The target was a DUF4160 domain-containing protein from Alphaproteobacteria.

Target sequence: MMTTVTQIGKIKISVYADDHNPPHFHVASPEAVAIVRIRDVVVIGGDEAHAHVKVAIEWAKRHRERIALVWIEMNG

Starting nanobody, numbered sequentially along the chain: QVQLVESGGGLVQAGGSLRLSCAVSGRIDGEYVLGWFRQAPGKEREFVATISWDSDMSLYADSVKGRFTISRDTAKNMVFLQMNSLKIEDTALYYCAVVVFPDDSSDPGGYSIWYWGQGTQVTVSS

Predicted starting complex, target first:
């Protein structure tokens, strides 16, 4: 299952249940997807260079605690 | 090494209240998140509530919103669950959990470590 943590226009930041190590979140928009490690907000897969991903990264750096709480909910 | 000790469970009538406590001890290197989970007989463990390490930001399962409140005392390394308006379906073994994200720069892949208490039983009777 998946939970959307936030949506910035067309850009969704989401967390999935039964996810693999390391703990991560997903960025998805009509134009780009990425997988980002929660610990340090580093892109570990997908289109790091895309503007939508960069917007998501800036948001995530400011809201890491919120993403971590949702991750605990989904992966506990 | 992190250790968790829950207390405060017991038998209570429906509509009543209980307050669970969890003492967290040991050295924690890194950021961590605290939470409560529960498991009823014959069911999978389910999320109840979680609270952040630096703020009072919290998240609740829909089934307990408005009735349960998670809180913490950072100075004493304790986390609490105030349970009001208890229902028969709240009957379960309640676990305290700490999830640590180690501050270990030698592991660039990252990981989480889950520590669980032994659980405290809450039984709600009609």
């Amino acid at each position: 299952m998946m939970t959307t943590v936030t949506q910035i226009g067309k850009i969704k930041i989401s967390v999935y249940a039964d996810d693999h190590n390391p703990p991560h979140f997903h960025v998805a928009s009509p134009e780009a997807v990425a997988i980002v490690r929660i610990r340090d907000v580093v892109v570990i897969g997908g289109d790091e260079a895309h503007a939508h991903v960069k917007v998501a990264i800036e948001w995530a750096k400011r809201h890491r605690e919120r993403i971590a709480l949702v991750w605990i909910e989904m992966n506990g | 090494q992190v250790q968790l000790v829950e207390s405060g469970g017991g038998l209570v009538q429906a509509g009543g209240s209980l307050r669970l406590s969890c003492a967290v001890s040991g050295r924690i290197d890194g950021e961590y998140v605290l939470g409560w989970f529960r498991q009823a007989p014959g069911k999978e463990r389910e999320f109840v509530a979680t609270i952040s390490w630096d703020s009072d930001m919290s998240l609740y399962a829909d089934s307990v919103k408005g009735r349960f409140t998670i809180s913490r005392d950072t100075a004493k390394n304790m986390v609490f669950l105030q349970m009001n308006s208890l229902k028969i379906e709240d009957t379960a073994l309640y676990y305290c959990a700490v999830v640590v994200f180690p501050d270990d720069s030698s592991d660039p892949g990252g990981y989480s470590i889950w520590y669980w208490g032994q659980g405290t039983q809450v039984t709600v009777s009609s």

All structures and binding effects described here were computed rather than measured.

## Step 1: S55Y and L59I

Binder Ser55 hydrogen-bonded to target Glu65, and binder Leu59 lay against target Val70 and Glu73. With S55Y and L59I in CDR2, the predicted grip was looser than the starting design's. No reliable pose emerged, and the two effects could not be separated.

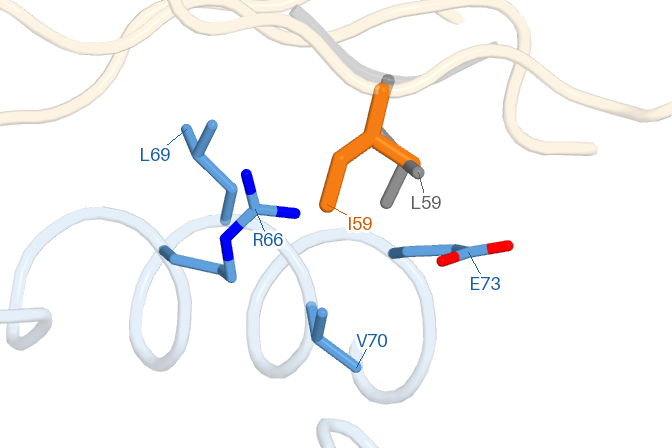
L59I is shown with the old side chain gray, the new one orange, and target Arg66, Leu69, Val70 and Glu73 blue. These views use one predicted model apiece and draw its polar contacts as dashes; a bond that most other predictions lack is treated as absent in the text.

## Step 2: M57S

Met57 in CDR2 rested on the target's helical residues Glu65, Arg66 and Leu69. The M57S variant's computed binding was inferior to the working design's. It could not be placed confidently, suggesting that this design relied on methionine's packing.

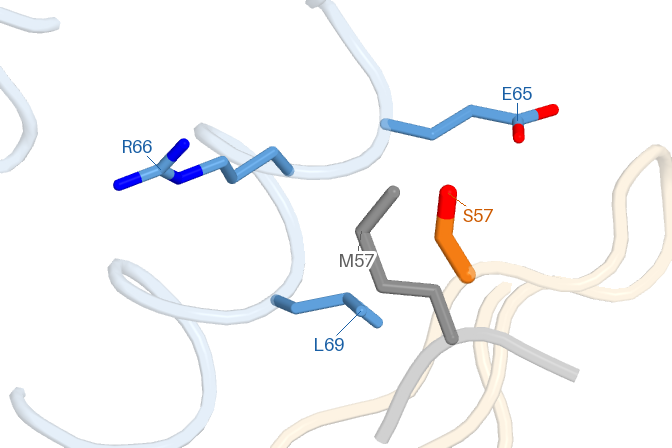
M57S is shown beside target Glu65, Arg66 and Leu69.

## Step 3: V99I

Val99 in CDR3 contacted target Ile72. With V99I, the modelled association deteriorated sharply. No dependable pose was available to explain why one added carbon cost so much.

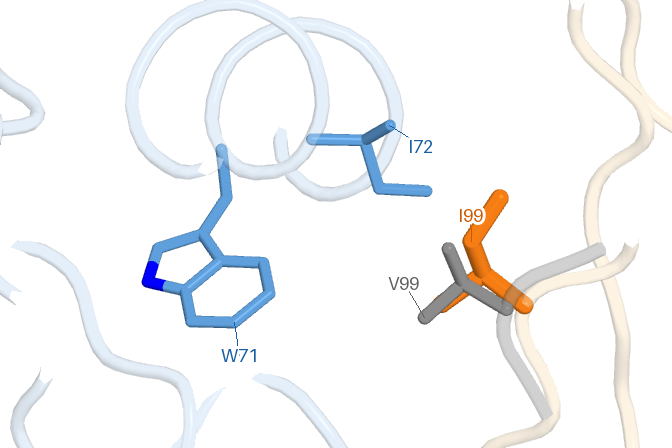
V99I appears with target Trp71 and Ile72.

## Step 4: M57F and W114P

Binder Met57 touched target Glu65, Arg66 and Leu69, while CDR3 Trp114 covered target Trp71, Ile72, Asn75 and Gly76. With M57F and W114P, predicted binding weakened greatly. The pose was uncertain. Proline may have sacrificed broad packing and strained the backbone, although M57F could also have contributed.

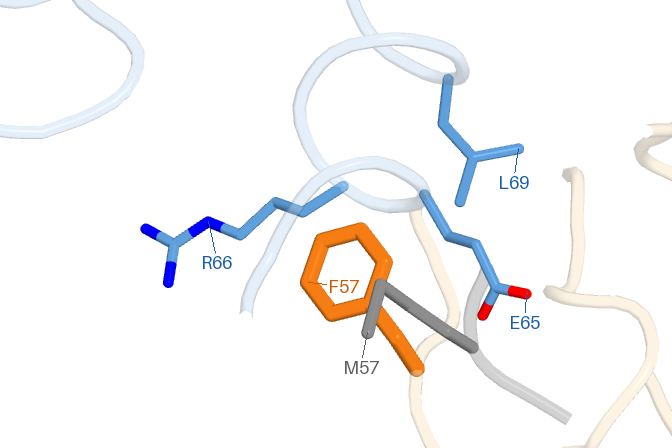
M57F is drawn with target Glu65, Arg66 and Leu69.

## Step 5: S112A

Ser112 in CDR3 sat against target Trp71. Once S112A was made, the binder was predicted to grip more tightly, and it became the working design. Alanine kept the contact, and binder Pro102 gained a backbone hydrogen bond to target Arg39. A methyl group probably suited the aromatic surface better than a polar hydroxyl.

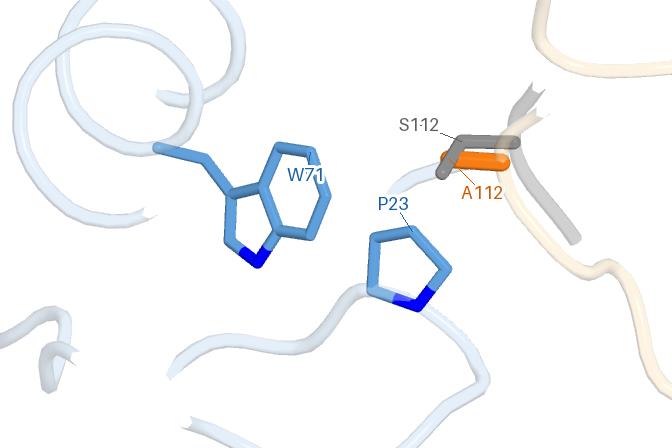
S112A is shown beside target Pro23 and Trp71.

## Step 6: V33L and Y111W

CDR1 Val33 contacted target Leu69 and Ile72, and CDR3 Tyr111 met target Asn21. The V33L and Y111W variant was indistinguishable from the working design in computed binding and was not kept. Leucine also reached target Ala68 and tryptophan retained tyrosine's contact, without evident net benefit.

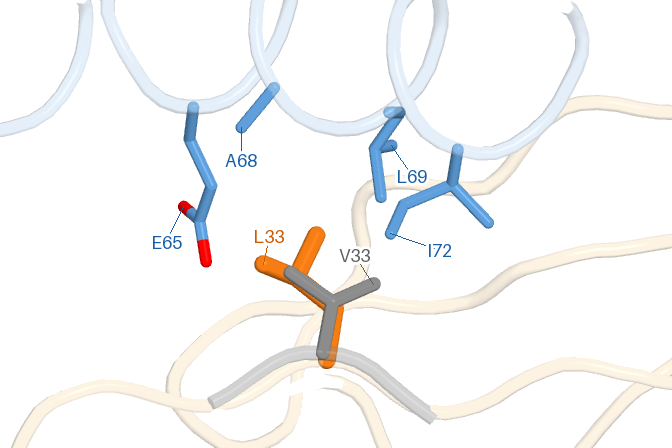
V33L appears with target Glu65, Ala68, Leu69 and Ile72.

## Step 7: L59A and Y111F

Binder Leu59 lay against target Leu69, Val70 and Glu73, and binder Tyr111 against target Asn21. With L59A and Y111F, the modelled association deteriorated. Phenylalanine preserved its contact, whereas alanine only grazed Leu69, making lost hydrophobic packing the likelier cause.

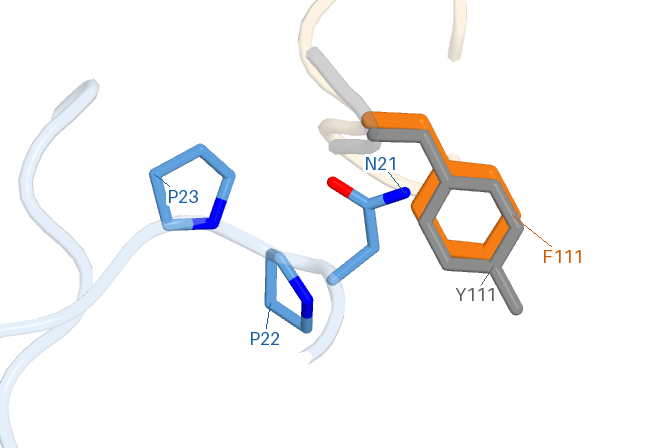
Y111F is drawn with target Asn21, Pro22 and Pro23.

## Step 8: M57S and P108Y

Binder Met57 spanned target Glu65, Arg66 and Leu69, while CDR3 Pro108 brushed target Arg37 and Arg39. With M57S and P108Y, predicted binding weakened. Serine made only faint contacts, and tyrosine found no steady partner. Binder Ser52 gained a hydrogen bond to Glu65, but binder Pro102 lost its bond to Arg39, perhaps because replacing Pro108 loosened the loop.

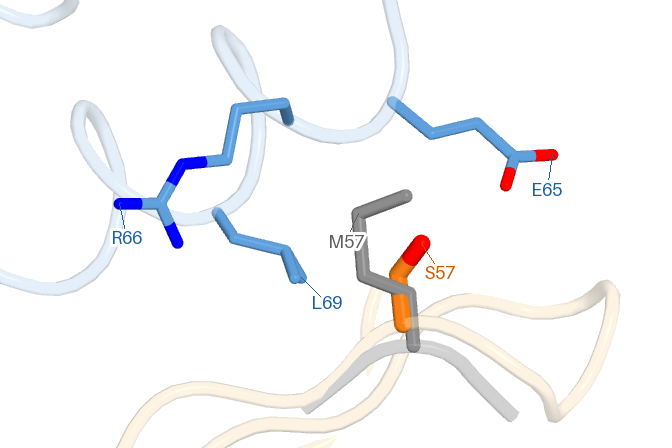
M57S appears with target Glu65, Arg66 and Leu69.

## Step 9: L34M and D54S

CDR1 Leu34 had no stable target contact, and CDR2 Asp54 sat near the similarly negative target Glu65. Once L34M and D54S were made, the predicted grip tightened, and both were carried forward. Methionine also lacked a stable contact, while serine formed hydrogen bonds with Glu65, one involving backbone. Replacing repulsion with hydrogen bonding probably explained the gain, although D54S was not tested alone.

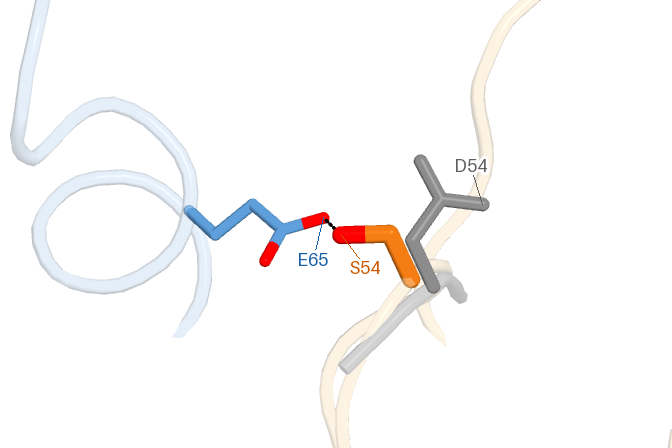
D54S is shown beside target Glu65.

## Step 10: V33F and Y111K

Binder Val33 touched target Leu69 and Ile72, and binder Tyr111 touched Asn21 in a target loop. The V33F and Y111K variant's computed binding was far superior, and it became the working design. Phenylalanine covered target Ala68 as well as Leu69 and Ile72, and lysine lay against target His20.

Nearby, binder Thr50 replaced binder Phe37 against Ile72. Target Glu65 lost its packing with binder Ser52 and its backbone bond with binder Ser54, and now lay near the like-charged binder Glu31. The aromatic ring plausibly filled the hydrophobic patch better, but neither change was isolated.

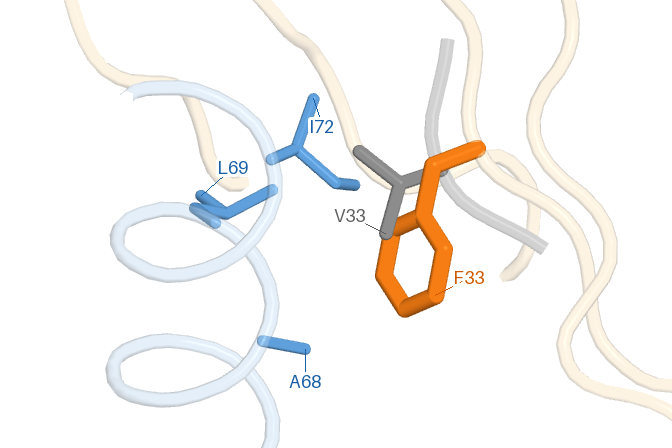
V33F is drawn with target Ala68, Leu69 and Ile72.

## Step 11: S54P and F101R

Binder Ser54 hydrogen-bonded to target Glu65, and CDR3 Phe101 nestled among target Pro23, Ile38, Ala68 and Trp71. With S54P and F101R, the modelled association deteriorated severely. No reliable pose was found. Proline cannot donate a hydrogen bond, and arginine would bring charge into a nonpolar pocket, so either could have been responsible.

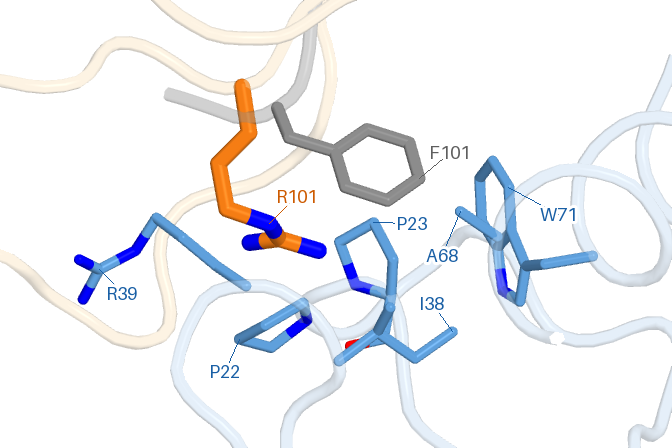
F101R is laid onto the earlier design's pose, with target Pro22, Pro23, Ile38, Arg39, Ala68 and Trp71.

## Step 12: M57S and V99I

Binder Met57 still rested on target Glu65, Arg66 and Leu69, and binder Val99 on target Ile72. With M57S and V99I, predicted binding held steady, and the working design stayed unchanged. Serine skimmed Glu65 and Leu69, while isoleucine maintained the Ile72 contact. Each change had harmed the starting design, so the interface had perhaps become more tolerant.

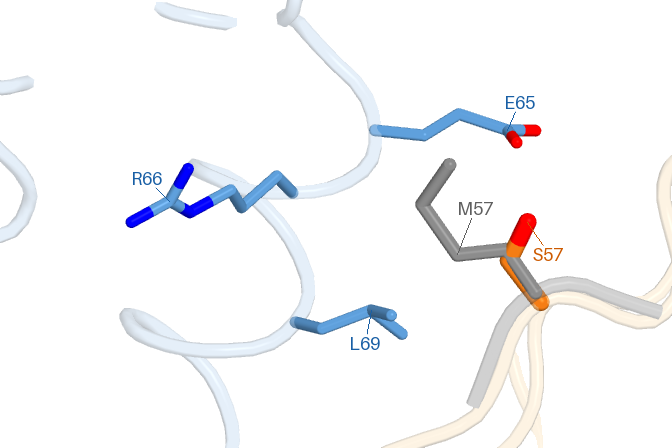
M57S is drawn with target Glu65, Arg66 and Leu69.

## Step 13: S55V and V99I

Binder Ser55 hydrogen-bonded to target Glu65, and binder Val99 met target Ile72. After S55V and V99I, the predicted grip was about as tight, and neither was kept. Isoleucine still met Ile72, and the new valine leaned on Glu65. Neighbouring binder serines may have made the lost hydrogen bond dispensable.

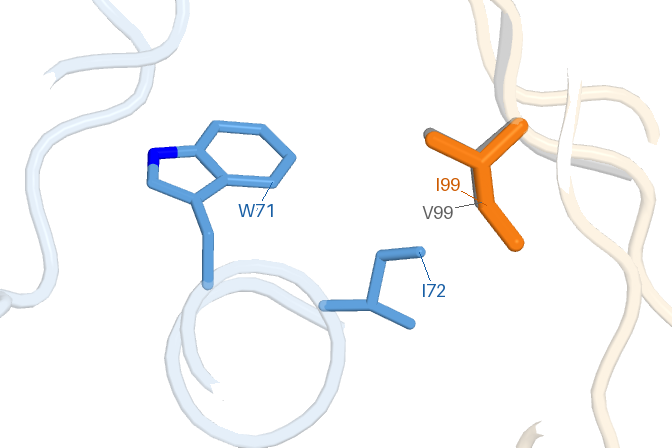
V99I is shown beside target Trp71 and Ile72.

## Step 14: F101I and A112L

Binder Phe101 contacted target Pro23, Ile38, Ala68 and Trp71, sharing Pro23 and Trp71 with binder Ala112. The F101I and A112L variant's computed binding was far inferior. Leucine kept alanine's partners, but isoleucine reached only target Arg39, and binder Thr50 and Lys111 lost their packing. The pocket probably needed the aromatic ring, although the bulkier leucine may also have crowded it.

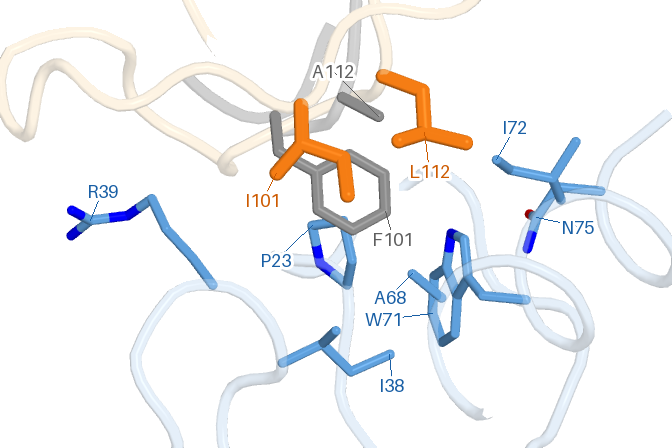
F101I and A112L appear with target Pro23, Ile38, Arg39, Ala68, Trp71, Ile72 and Asn75.

## Step 15: F33W and G109V

Binder Phe33 covered target Ala68, Leu69 and Ile72, while CDR3 Gly109 brushed target Pro22. With F33W and G109V, the modelled association deteriorated sharply. Tryptophan additionally reached target Glu65, and valine grazed target Asn21 and Pro22. Binder Lys111 shifted from target His20 to Asn21, and binder Thr50 left Ile72. An oversized ring or a stiffer loop may have disturbed the fit.

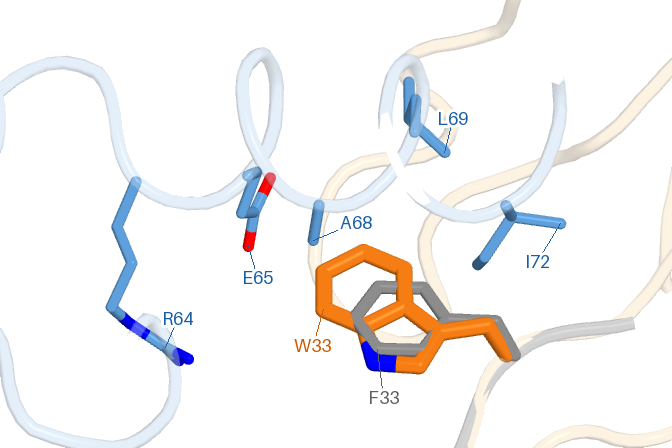
F33W is drawn with target Arg64, Glu65, Ala68, Leu69 and Ile72.

## Step 16: M57S

Binder Met57 lay across target Glu65, Arg66 and Leu69. With M57S alone, predicted binding held steady, and the change was not adopted. Serine hydrogen-bonded to Glu65, possibly offsetting lost packing, although step 12 had tolerated it without that bond.

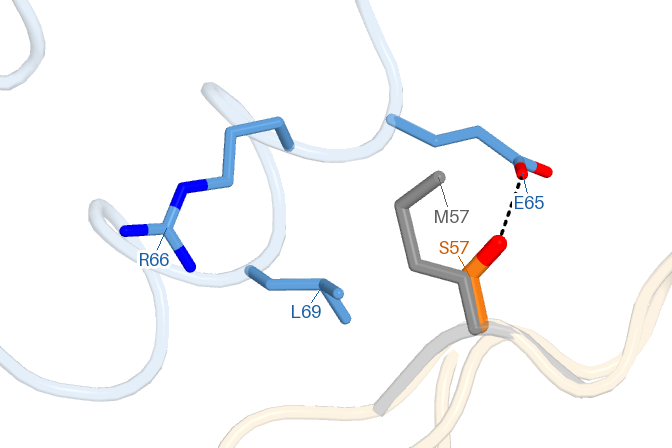
M57S is shown beside target Glu65, Arg66 and Leu69.

## Step 17: S54N and D103A

Binder Ser54 hydrogen-bonded to target Glu65, and CDR3 Asp103 lightly touched target Arg39. Once S54N and D103A were made, the predicted grip was about the same, and neither was retained. Both new residues only grazed those partners, suggesting that avoiding negative charge at position 54 mattered more than the hydrogen bond.

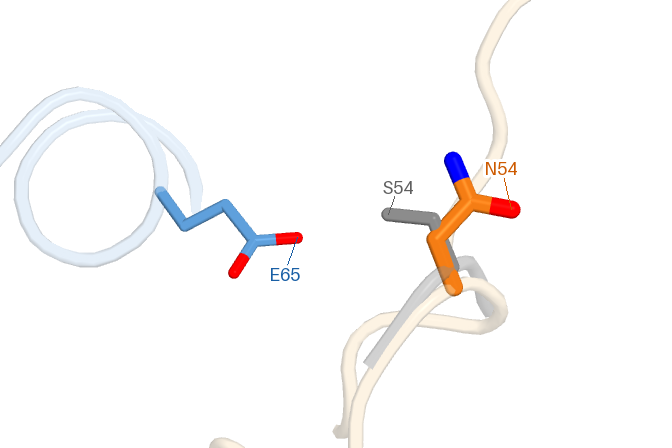
S54N appears with target Glu65.

## The final design and what the predictions favored

The best design came from step 10 and carried V33F, L34M, D54S, Y111K and S112A. Its interface was confidently modelled, and its predicted binding far exceeded the starting design's.

Final sequence: QVQLVESGGGLVQAGGSLRLSCAVSGRIDGEYFMGWFRQAPGKEREFVATISWSSDMSLYADSVKGRFTISRDTAKNMVFLQMNSLKIEDTALYYCAVVVFPDDSSDPGGKAIWYWGQGTQVTVSS

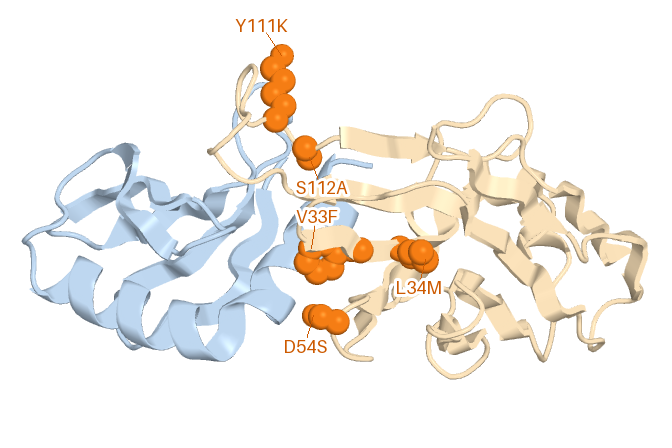
The final complex is shown with the target pale blue, the binder pale orange and the changed side chains as orange spheres.

The predictions favored hydrophobic coverage of the target's helical Ala68, Leu69, Trp71 and Ile72. Aromatic binder residues Phe33, Phe101 and Trp114 supplied much of it, supported by Leu59, Val99 and a small, nonpolar Ala112. Around target Glu65, they favored neutral hydrogen-bond donors such as binder Ser52, Ser54 and Ser55. At the edges, binder Glu31 formed a salt bridge with target Arg64, binder Pro102 bonded to target Arg39, and binder Lys111 met target His20.

The predictions disfavored variants with an acid at binder position 54, alanine at 59, arginine or isoleucine at 101, proline at 54 or 114, or tryptophan at 33 alongside valine at 109, although all this evidence came from paired changes. M57S and V99I were tolerated only after the interface had improved elsewhere.